# Shaping a minibinder for a bacterial DUF1905 protein

The target is a bacterial DUF1905 domain-containing protein, possibly just one domain of it. Its binding site spreads across strands, loops and a helix, mixing aromatic side chains with polar and charged ones.

Target sequence: MRFEFTAPLWEWSARAEWFFVTVPDEASADIREIPRPPRGFGSVRVSVRVGGSSWTTSIFPDSTVGCYVLPIKKAVRVAEGLAEGGEVAVSLTVLDL

Starting 91-residue minibinder: GIKKLAFLISAEPDPKDPNKYKLYLAIIAEDDDGKEEIVEREVTMPKDPNATEKVKVPFIKIIKSTVTLTITPKGLPKNGLTNVEATPANQ

A model of the two together, with the target as the first chain:
Amino acid sequence: MRFEFTAPLWEWSARAEWFFVTVPDEASADIREIPRPPRGFGSVRVSVRVGGSSWTTSIFPDSTVGCYVLPIKKAVRVAEGLAEGGEVAVSLTVLDL
Amino acid sequence: GIKKLAFLISAEPDPKDPNKYKLYLAIIAEDDDGKEEIVEREVTMPKDPNATEKVKVPFIKIIKSTVTLTITPKGLPKNGLTNVEATPANQ
């Protein structure tokens, strides 16, 4: 199951130099409803494409806002010229269904 | 070098002890080549803003060993993207 969206890149607080995008409300709700094997507190394995970069990672539920967050690793940020506050066009495919 | 971030995915009261929380953590490591490894761990901690716990994290892809980290939440655990300090246990 594939989802496409744009979202701003943001840095994890406390100057961690780690960056994320938030999966929008509608996509997050749809992902939450996908039947899958139980895993901790709801992390989801995904395949991600941003520009010319593709990789696998996990998204994590942020229960304060009811959305998943997607880590954007440094290699992708450098390759695609991503900056904090910039919009990121994401194609996300849920794995292990 | 290898950079690590530990963060809290969620916390819930321990059903067996009202003075403890069950924390579900994600620990992300990234090497200089941009390789990423994510490990998830569950730890039970006291409801004490000064509490710490040790967790063994097998980083089998990029470090190829098990790292022991001391987990130090900032304040009482709560859900959301809360920064959790993760330091080597040997310091």
């Amino acid at each position: 199951m594939r989802f496409e969206f744009t979202a701003p890149l943001w840095e994890w607080s406390a100057r961690a130099e780690w960056f994320f995008v938030t999966v929008p409300d509608e996509a997050s709700a749809d992902i939450r409803e996908i039947p899958r094997p139980p895993r901790g507190f709801g992390s989801v394995r995904v395949s991600v494409r941003v520009g010319g970069s593709s990789w696998t990672t996990s998204i994590f539920p942020d229960s304060t806002v009811g959305c998943y967050v997607l880590p954007i690793k440094k290699a992708v940020r450098v390759a695609e010229g991503l900056a904090e506050g910039g919009e990121v066009a994401v194609s996300l495919t849920v794995l292990d269904l | 070098g290898i950079k690590k971030l530990a963060f809290l995915i969620s916390a819930e009261p321990d059903p067996k002890d009202p003075n403890k929380y069950k924390l579900y953590l994600a620990i992300i490591a990234e090497d200089d080549d941009g390789k990423e490894e994510i490990v998830e761990r569950e730890v039970t901690m006291p409801k004490d803003p000064n509490a710490t716990e040790k967790v063994k994290v097998p980083f089998i892809k990029i470090i190829k060993s098990t790292v022991t980290l001391t987990i130090t939440p900032k304040g009482l655990p709560k859900n959301g993207l809360t920064n959790v300090e993760a330091t080597p246990a040997n310091q």

All structures and changes in binding described here come from computation, not experiment. Each step makes substitutions in the working design, the best binder so far, and is compared with it.

## Step 1: G34D

Binder G34, in strand 3, only grazes target K73 and A75. What does G34D do?

Prediction: The variant is predicted to bind far more weakly and has no reliable bound structure. This position may need glycine's small size or backbone flexibility.

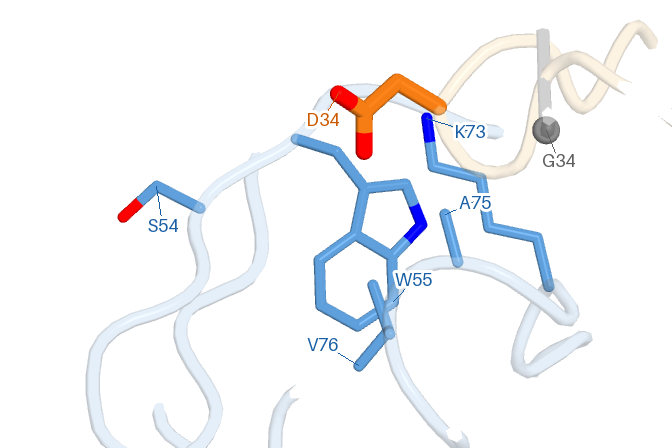
G34D overlaid on the earlier pose, with the old residue gray, the new one orange, and target residues including K73 and A75 blue. Throughout, dashed lines are the polar contacts of just the one model drawn; the description keeps to bonds found in a majority of the models.

## Step 2: K4Y and D33K

Binder K4 brushes target W18, and binder D33, in a loop, brushes target A75. How do K4Y and D33K fare?

Prediction: Predicted affinity is higher, and both join the working design. The new side chains remain marginal contacts, but binder G34 gains a backbone-to-backbone hydrogen bond with target A75. That bond may explain the gain, though neither substitution can be credited alone.

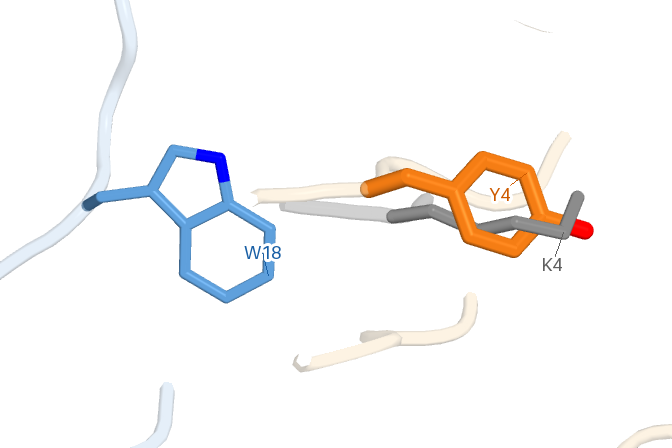
K4Y beside target W18.

## Step 3: L5A and T82F

Binder L5, in strand 1, nestles against target W12, W18 and F20, while the binder's loop residue T82 skims W12. What follows from L5A with T82F?

Prediction: This variant is predicted to bind worse. F82 meets target W10 and W12, but A5 keeps only W18, and binder K3 and G34 each lose a hydrogen bond. Alanine is probably too short for this aromatic cluster.

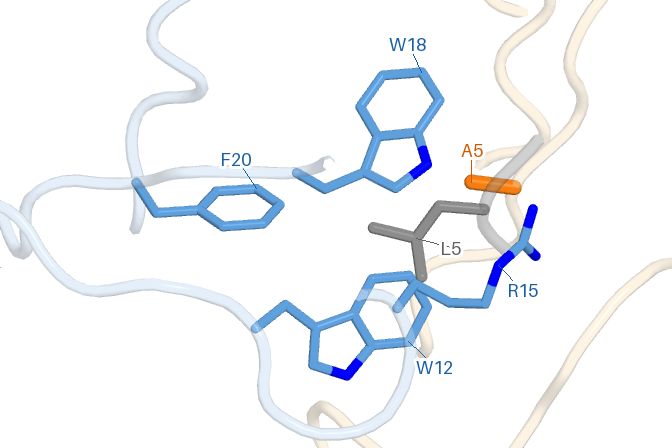
L5A with target W12, W18 and F20.

## Step 4: K3M, I28L and I38V

Binder K3 hydrogen-bonds to the backbone of target A16 and E17 and forms a salt bridge with E17. Binder K3 and I28 touch target W18, and binder I38 touches target F60. What happens with K3M, I28L and I38V?

Prediction: Predicted affinity is lower. All three keep nonpolar contacts, and L28 adds target P71. Methionine cannot reproduce lysine's polar bonds, a plausible cause that is not tested separately.

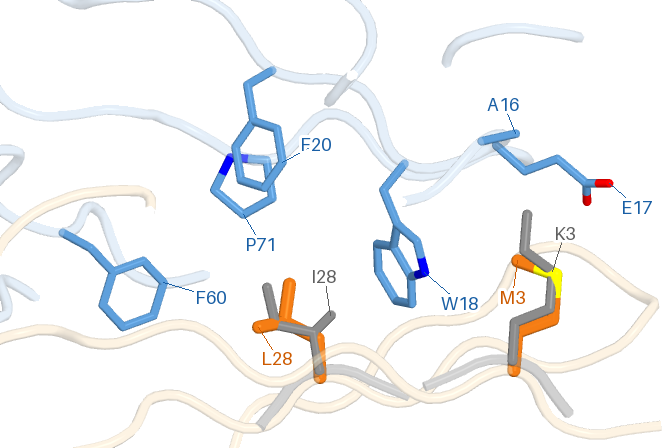
K3M and I28L near target A16, E17, W18 and P71.

## Step 5: L25D and E40F

Binder L25 hardly reaches target F41. Binder E40 rests against F41 and hydrogen-bonds to its backbone and to target S43. What is the effect of L25D and E40F?

Prediction: The pair is predicted to bind much worse, and no dependable pose emerges. Phenylalanine cannot make glutamate's hydrogen bonds, and aspartate may destabilize strand 2. Either could be responsible.

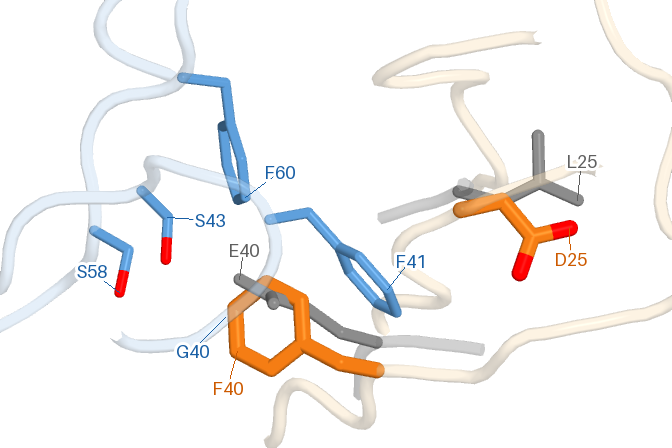
E40F and L25D with target F41, S43 and F60.

## Step 6: T82F

Binder T82 lies at the fringe of target W12. What does T82F do alone?

Prediction: Predicted affinity is essentially unchanged, so the working design stays. F82 also just skims W12. This suggests that L5A causes the loss in step 3.

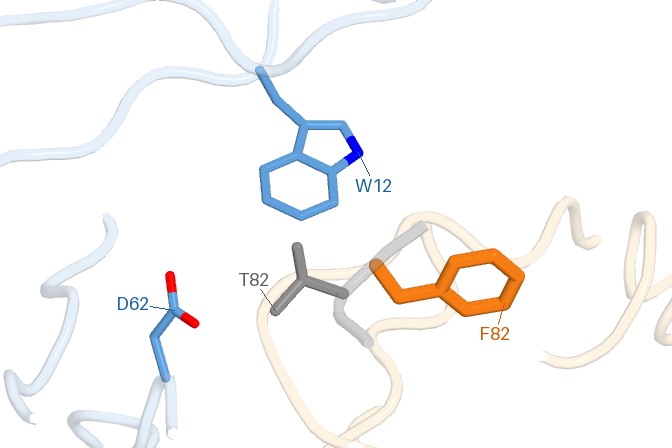
T82F near target W12 and D62.

## Step 7: I9A and N79D

Binder I9, in strand 1, contacts target F41, F60 and P61. Binder N79, in a loop, grazes target S63. How do I9A and N79D affect binding?

Prediction: The variant is predicted to bind more weakly. A9 only brushes target P61 and S63, D79 has no lasting partner, and binder G34 loses its backbone bond. Reduced hydrophobic contact may contribute.

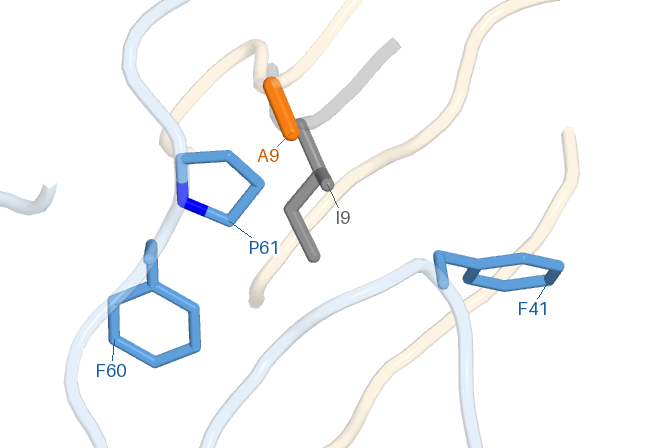
I9A facing target F41, F60 and P61.

## Step 8: L5V and Y24G

Binder L5 touches target W12, W18 and F20, and binder Y24, in strand 2, leans on target F41. What comes of L5V with Y24G?

Prediction: Predicted affinity is lower. V5 no longer reaches F20, and G24 scarcely meets F41. The lost packing probably outweighs new contacts elsewhere, including a salt bridge from binder E40 to target R39.

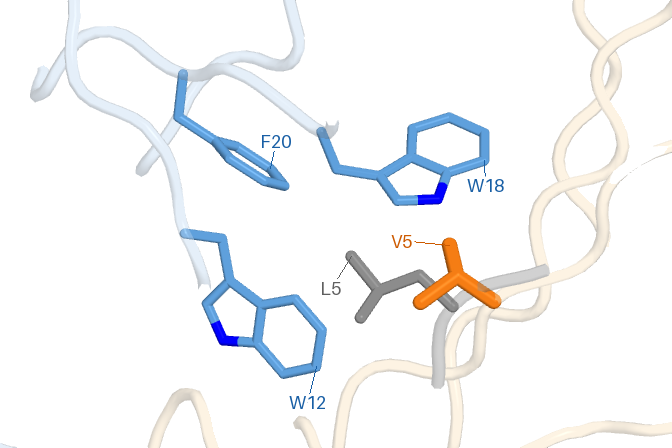
L5V among target W12, W18 and F20.

## Step 9: I9A

Binder I9 sits against target F41, F60 and P61. What does I9A do by itself?

Prediction: It is predicted to bind worse. A9 retains only F41, and binder E40 loses its hydrogen bond to that residue's backbone. The patch appears to need more hydrophobic bulk than a methyl group supplies.

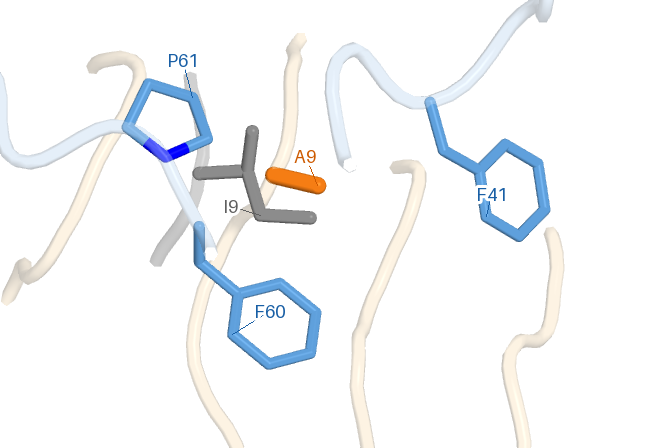
I9A beside target F41, F60 and P61.

## Step 10: L5K, A26Y and K74S

Binder L5 meets target W12, W18 and F20, and binder A26 meets target F60. The binder's own K74 has no consistent target contact. What about L5K, A26Y and K74S together?

Prediction: Predicted affinity is far lower, and the binder cannot be placed reliably. A charge among aromatic rings, or a bulky tyrosine crowding F60, could be the cause.

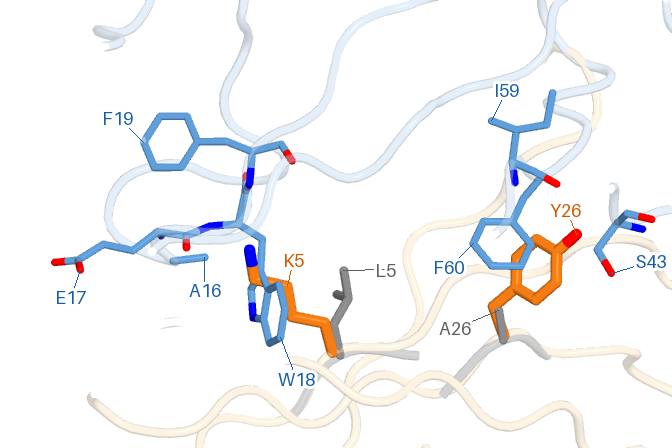
L5K and A26Y overlaid on the earlier pose near target W18 and F60.

## Step 11: G34Q

Binder G34 shares a backbone hydrogen bond with target A75. How does G34Q fare?

Prediction: The variant is predicted to bind much more weakly, with no trustworthy pose. Neutral glutamine fares like charged aspartate, which points to limited space or backbone geometry rather than charge.

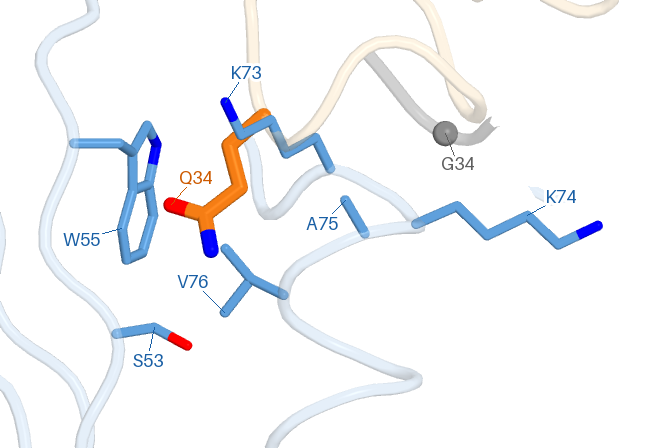
G34Q overlaid on the earlier pose near target K73, K74 and A75.

## Step 12: I9F, Y24R and T82F

Binder I9 contacts target F41, F60 and P61, binder Y24 touches F41, and binder T82 skims target W12. What results from I9F, Y24R and T82F?

Prediction: This design is predicted to bind far more tightly, and all three are carried forward. F9 keeps isoleucine's partners and adds target G42 and S43, while R24 and F82 match the old contacts. Binder N79 gains a hydrogen bond to the backbone of target S63. The broader ring at position 9 is a plausible reason, but its effect is not isolated.

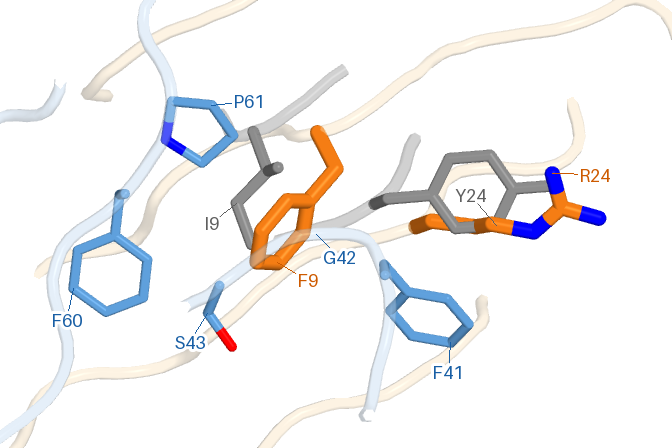
I9F and Y24R with target F41, G42, S43, F60 and P61.

## Step 13: Y4F, L5A and A26V

Binder Y4 brushes target W18, binder L5 meets target W12, W18 and F20, and binder A26 touches target F60. What do Y4F, L5A and A26V change?

Prediction: Predicted affinity is lower. F4 and V26 keep the old contacts, but A5 holds only W18. The binder shifts, its F7 leaving target F60 and P61 for W12 and W18, perhaps filling the space leucine vacates.

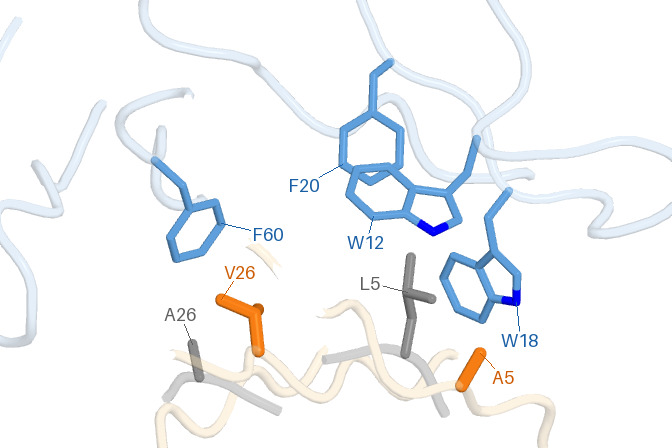
L5A and A26V near target W12, W18, F20 and F60.

## Step 14: E30L

Binder E30, in strand 2, lies against target W18 and K74 and hydrogen-bonds to the latter's backbone. What does E30L do?

Prediction: It is predicted to bind far worse. L30 keeps only W18, and the links from binder G34 and E36 to target A75 and K73, respectively, disappear. The carboxylate probably anchors this region to the target's helix, which leucine cannot do.

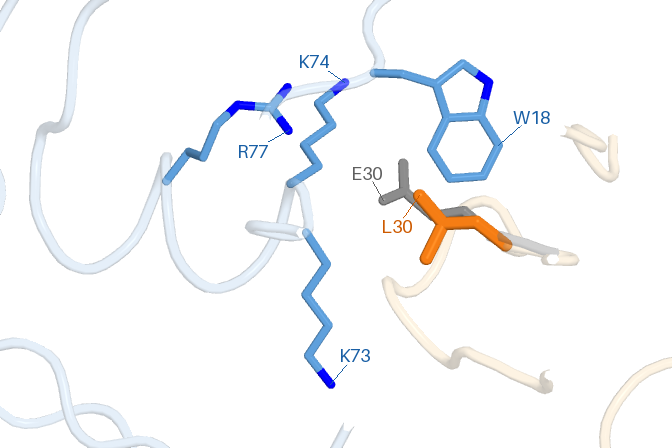
E30L beside target W18, K73 and K74.

## Step 15: R24M, K33L and E40Y

Binder R24 and E40 touch target F41, with E40 hydrogen-bonding to its backbone and to target S43. Binder K33 grazes target A75. How do R24M, K33L and E40Y fare?

Prediction: Predicted affinity is much lower. M24 still meets F41, while L33 loses touch with the target. Y40 contacts target G40, F41, S43 and F60 and hydrogen-bonds to S43 and S58. The missing F41 backbone bond, along with contacts lost by binder K3, F9 and E30, may outweigh these additions.

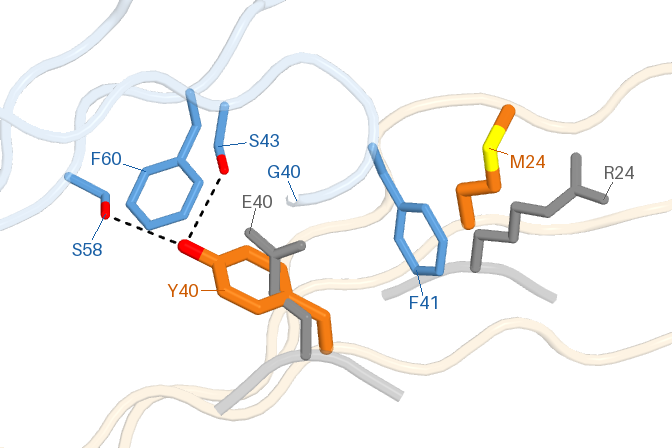
E40Y and R24M with target F41, S43, S58 and F60.

## Step 16: N79Q

Binder N79 hydrogen-bonds to target S63 and to the backbone of target P61 and S63. What follows from N79Q, which adds one methylene?

Prediction: The variant is predicted to bind far more weakly. Q79 makes no stable target contact, and binder K3, F7 and F9 each lose an interaction, though others form. The hydrogen bonds seem to require asparagine's exact reach.

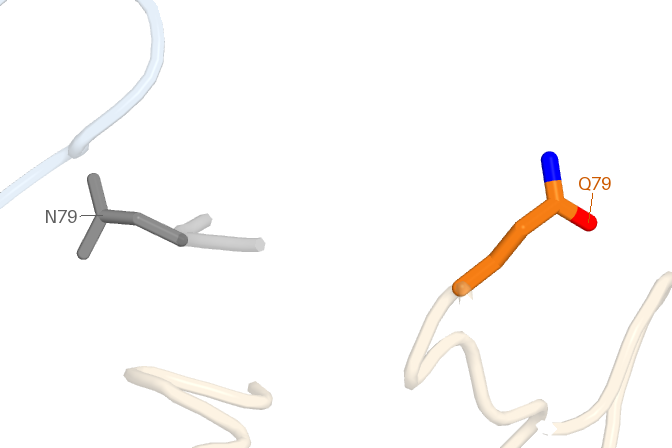
N79Q, with the earlier binder overlaid on the new pose and no target residue near enough to show.

## Step 17: V57I

Binder V57, in strand 4, has no persistent contact with the target. What does V57I do?

Prediction: Predicted affinity is higher, and the substitution is kept. I57 also lacks a target partner, so direct contacts do not explain the gain. Binder K61 is no longer close to target R45, which may ease repulsion between their positive charges.

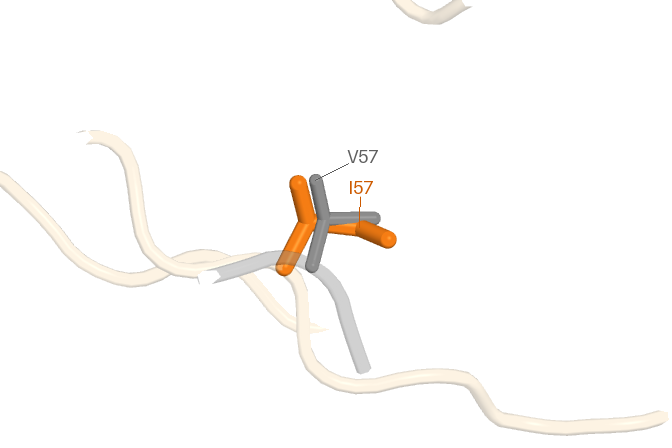
V57I, with no target residue near enough to show.

## The resulting design

The best design overall carries K4Y, I9F, Y24R, D33K, V57I and T82F. It is predicted to bind far more tightly than the start, with a confidently modelled interface.

Final sequence: GIKYLAFLFSAEPDPKDPNKYKLRLAIIAEDDKGKEEIVEREVTMPKDPNATEKVKIPFIKIIKSTVTLTITPKGLPKNGLFNVEATPANQ

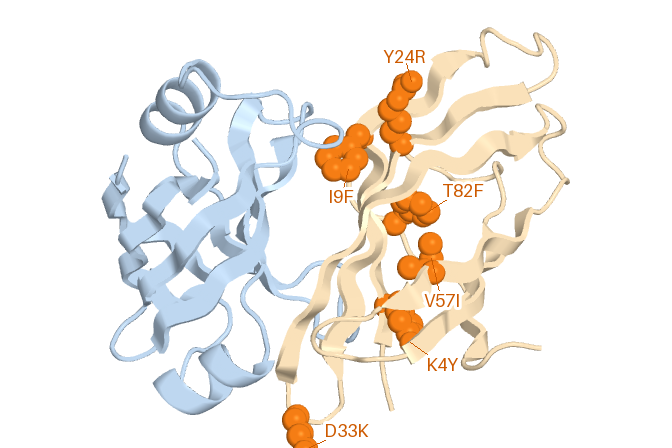
The whole final complex, with the target pale blue, the binder pale orange and the substituted side chains as orange spheres.

## What does this target want from a binder?

The predictions favor substantial hydrophobic side chains on binder strand 1: leucine at position 5 against target W12, W18 and F20, and phenylalanine at 9 against target F41, F60 and P61. Binder F7, A26, I28 and I38 complete the packing around F60.

They also favor polar groups that reach the target's backbone. The clearest cases are binder E30 with target K74, binder G34 with target A75, and binder N79 with target P61 and S63. Binder K3 and E40 appear to serve similarly, although they are changed only in combination with other positions.

The predictions argue against shrinking binder positions 5 or 9, adding a side chain at 34, lengthening N79, or trading the polar anchors for hydrophobic or aromatic bulk.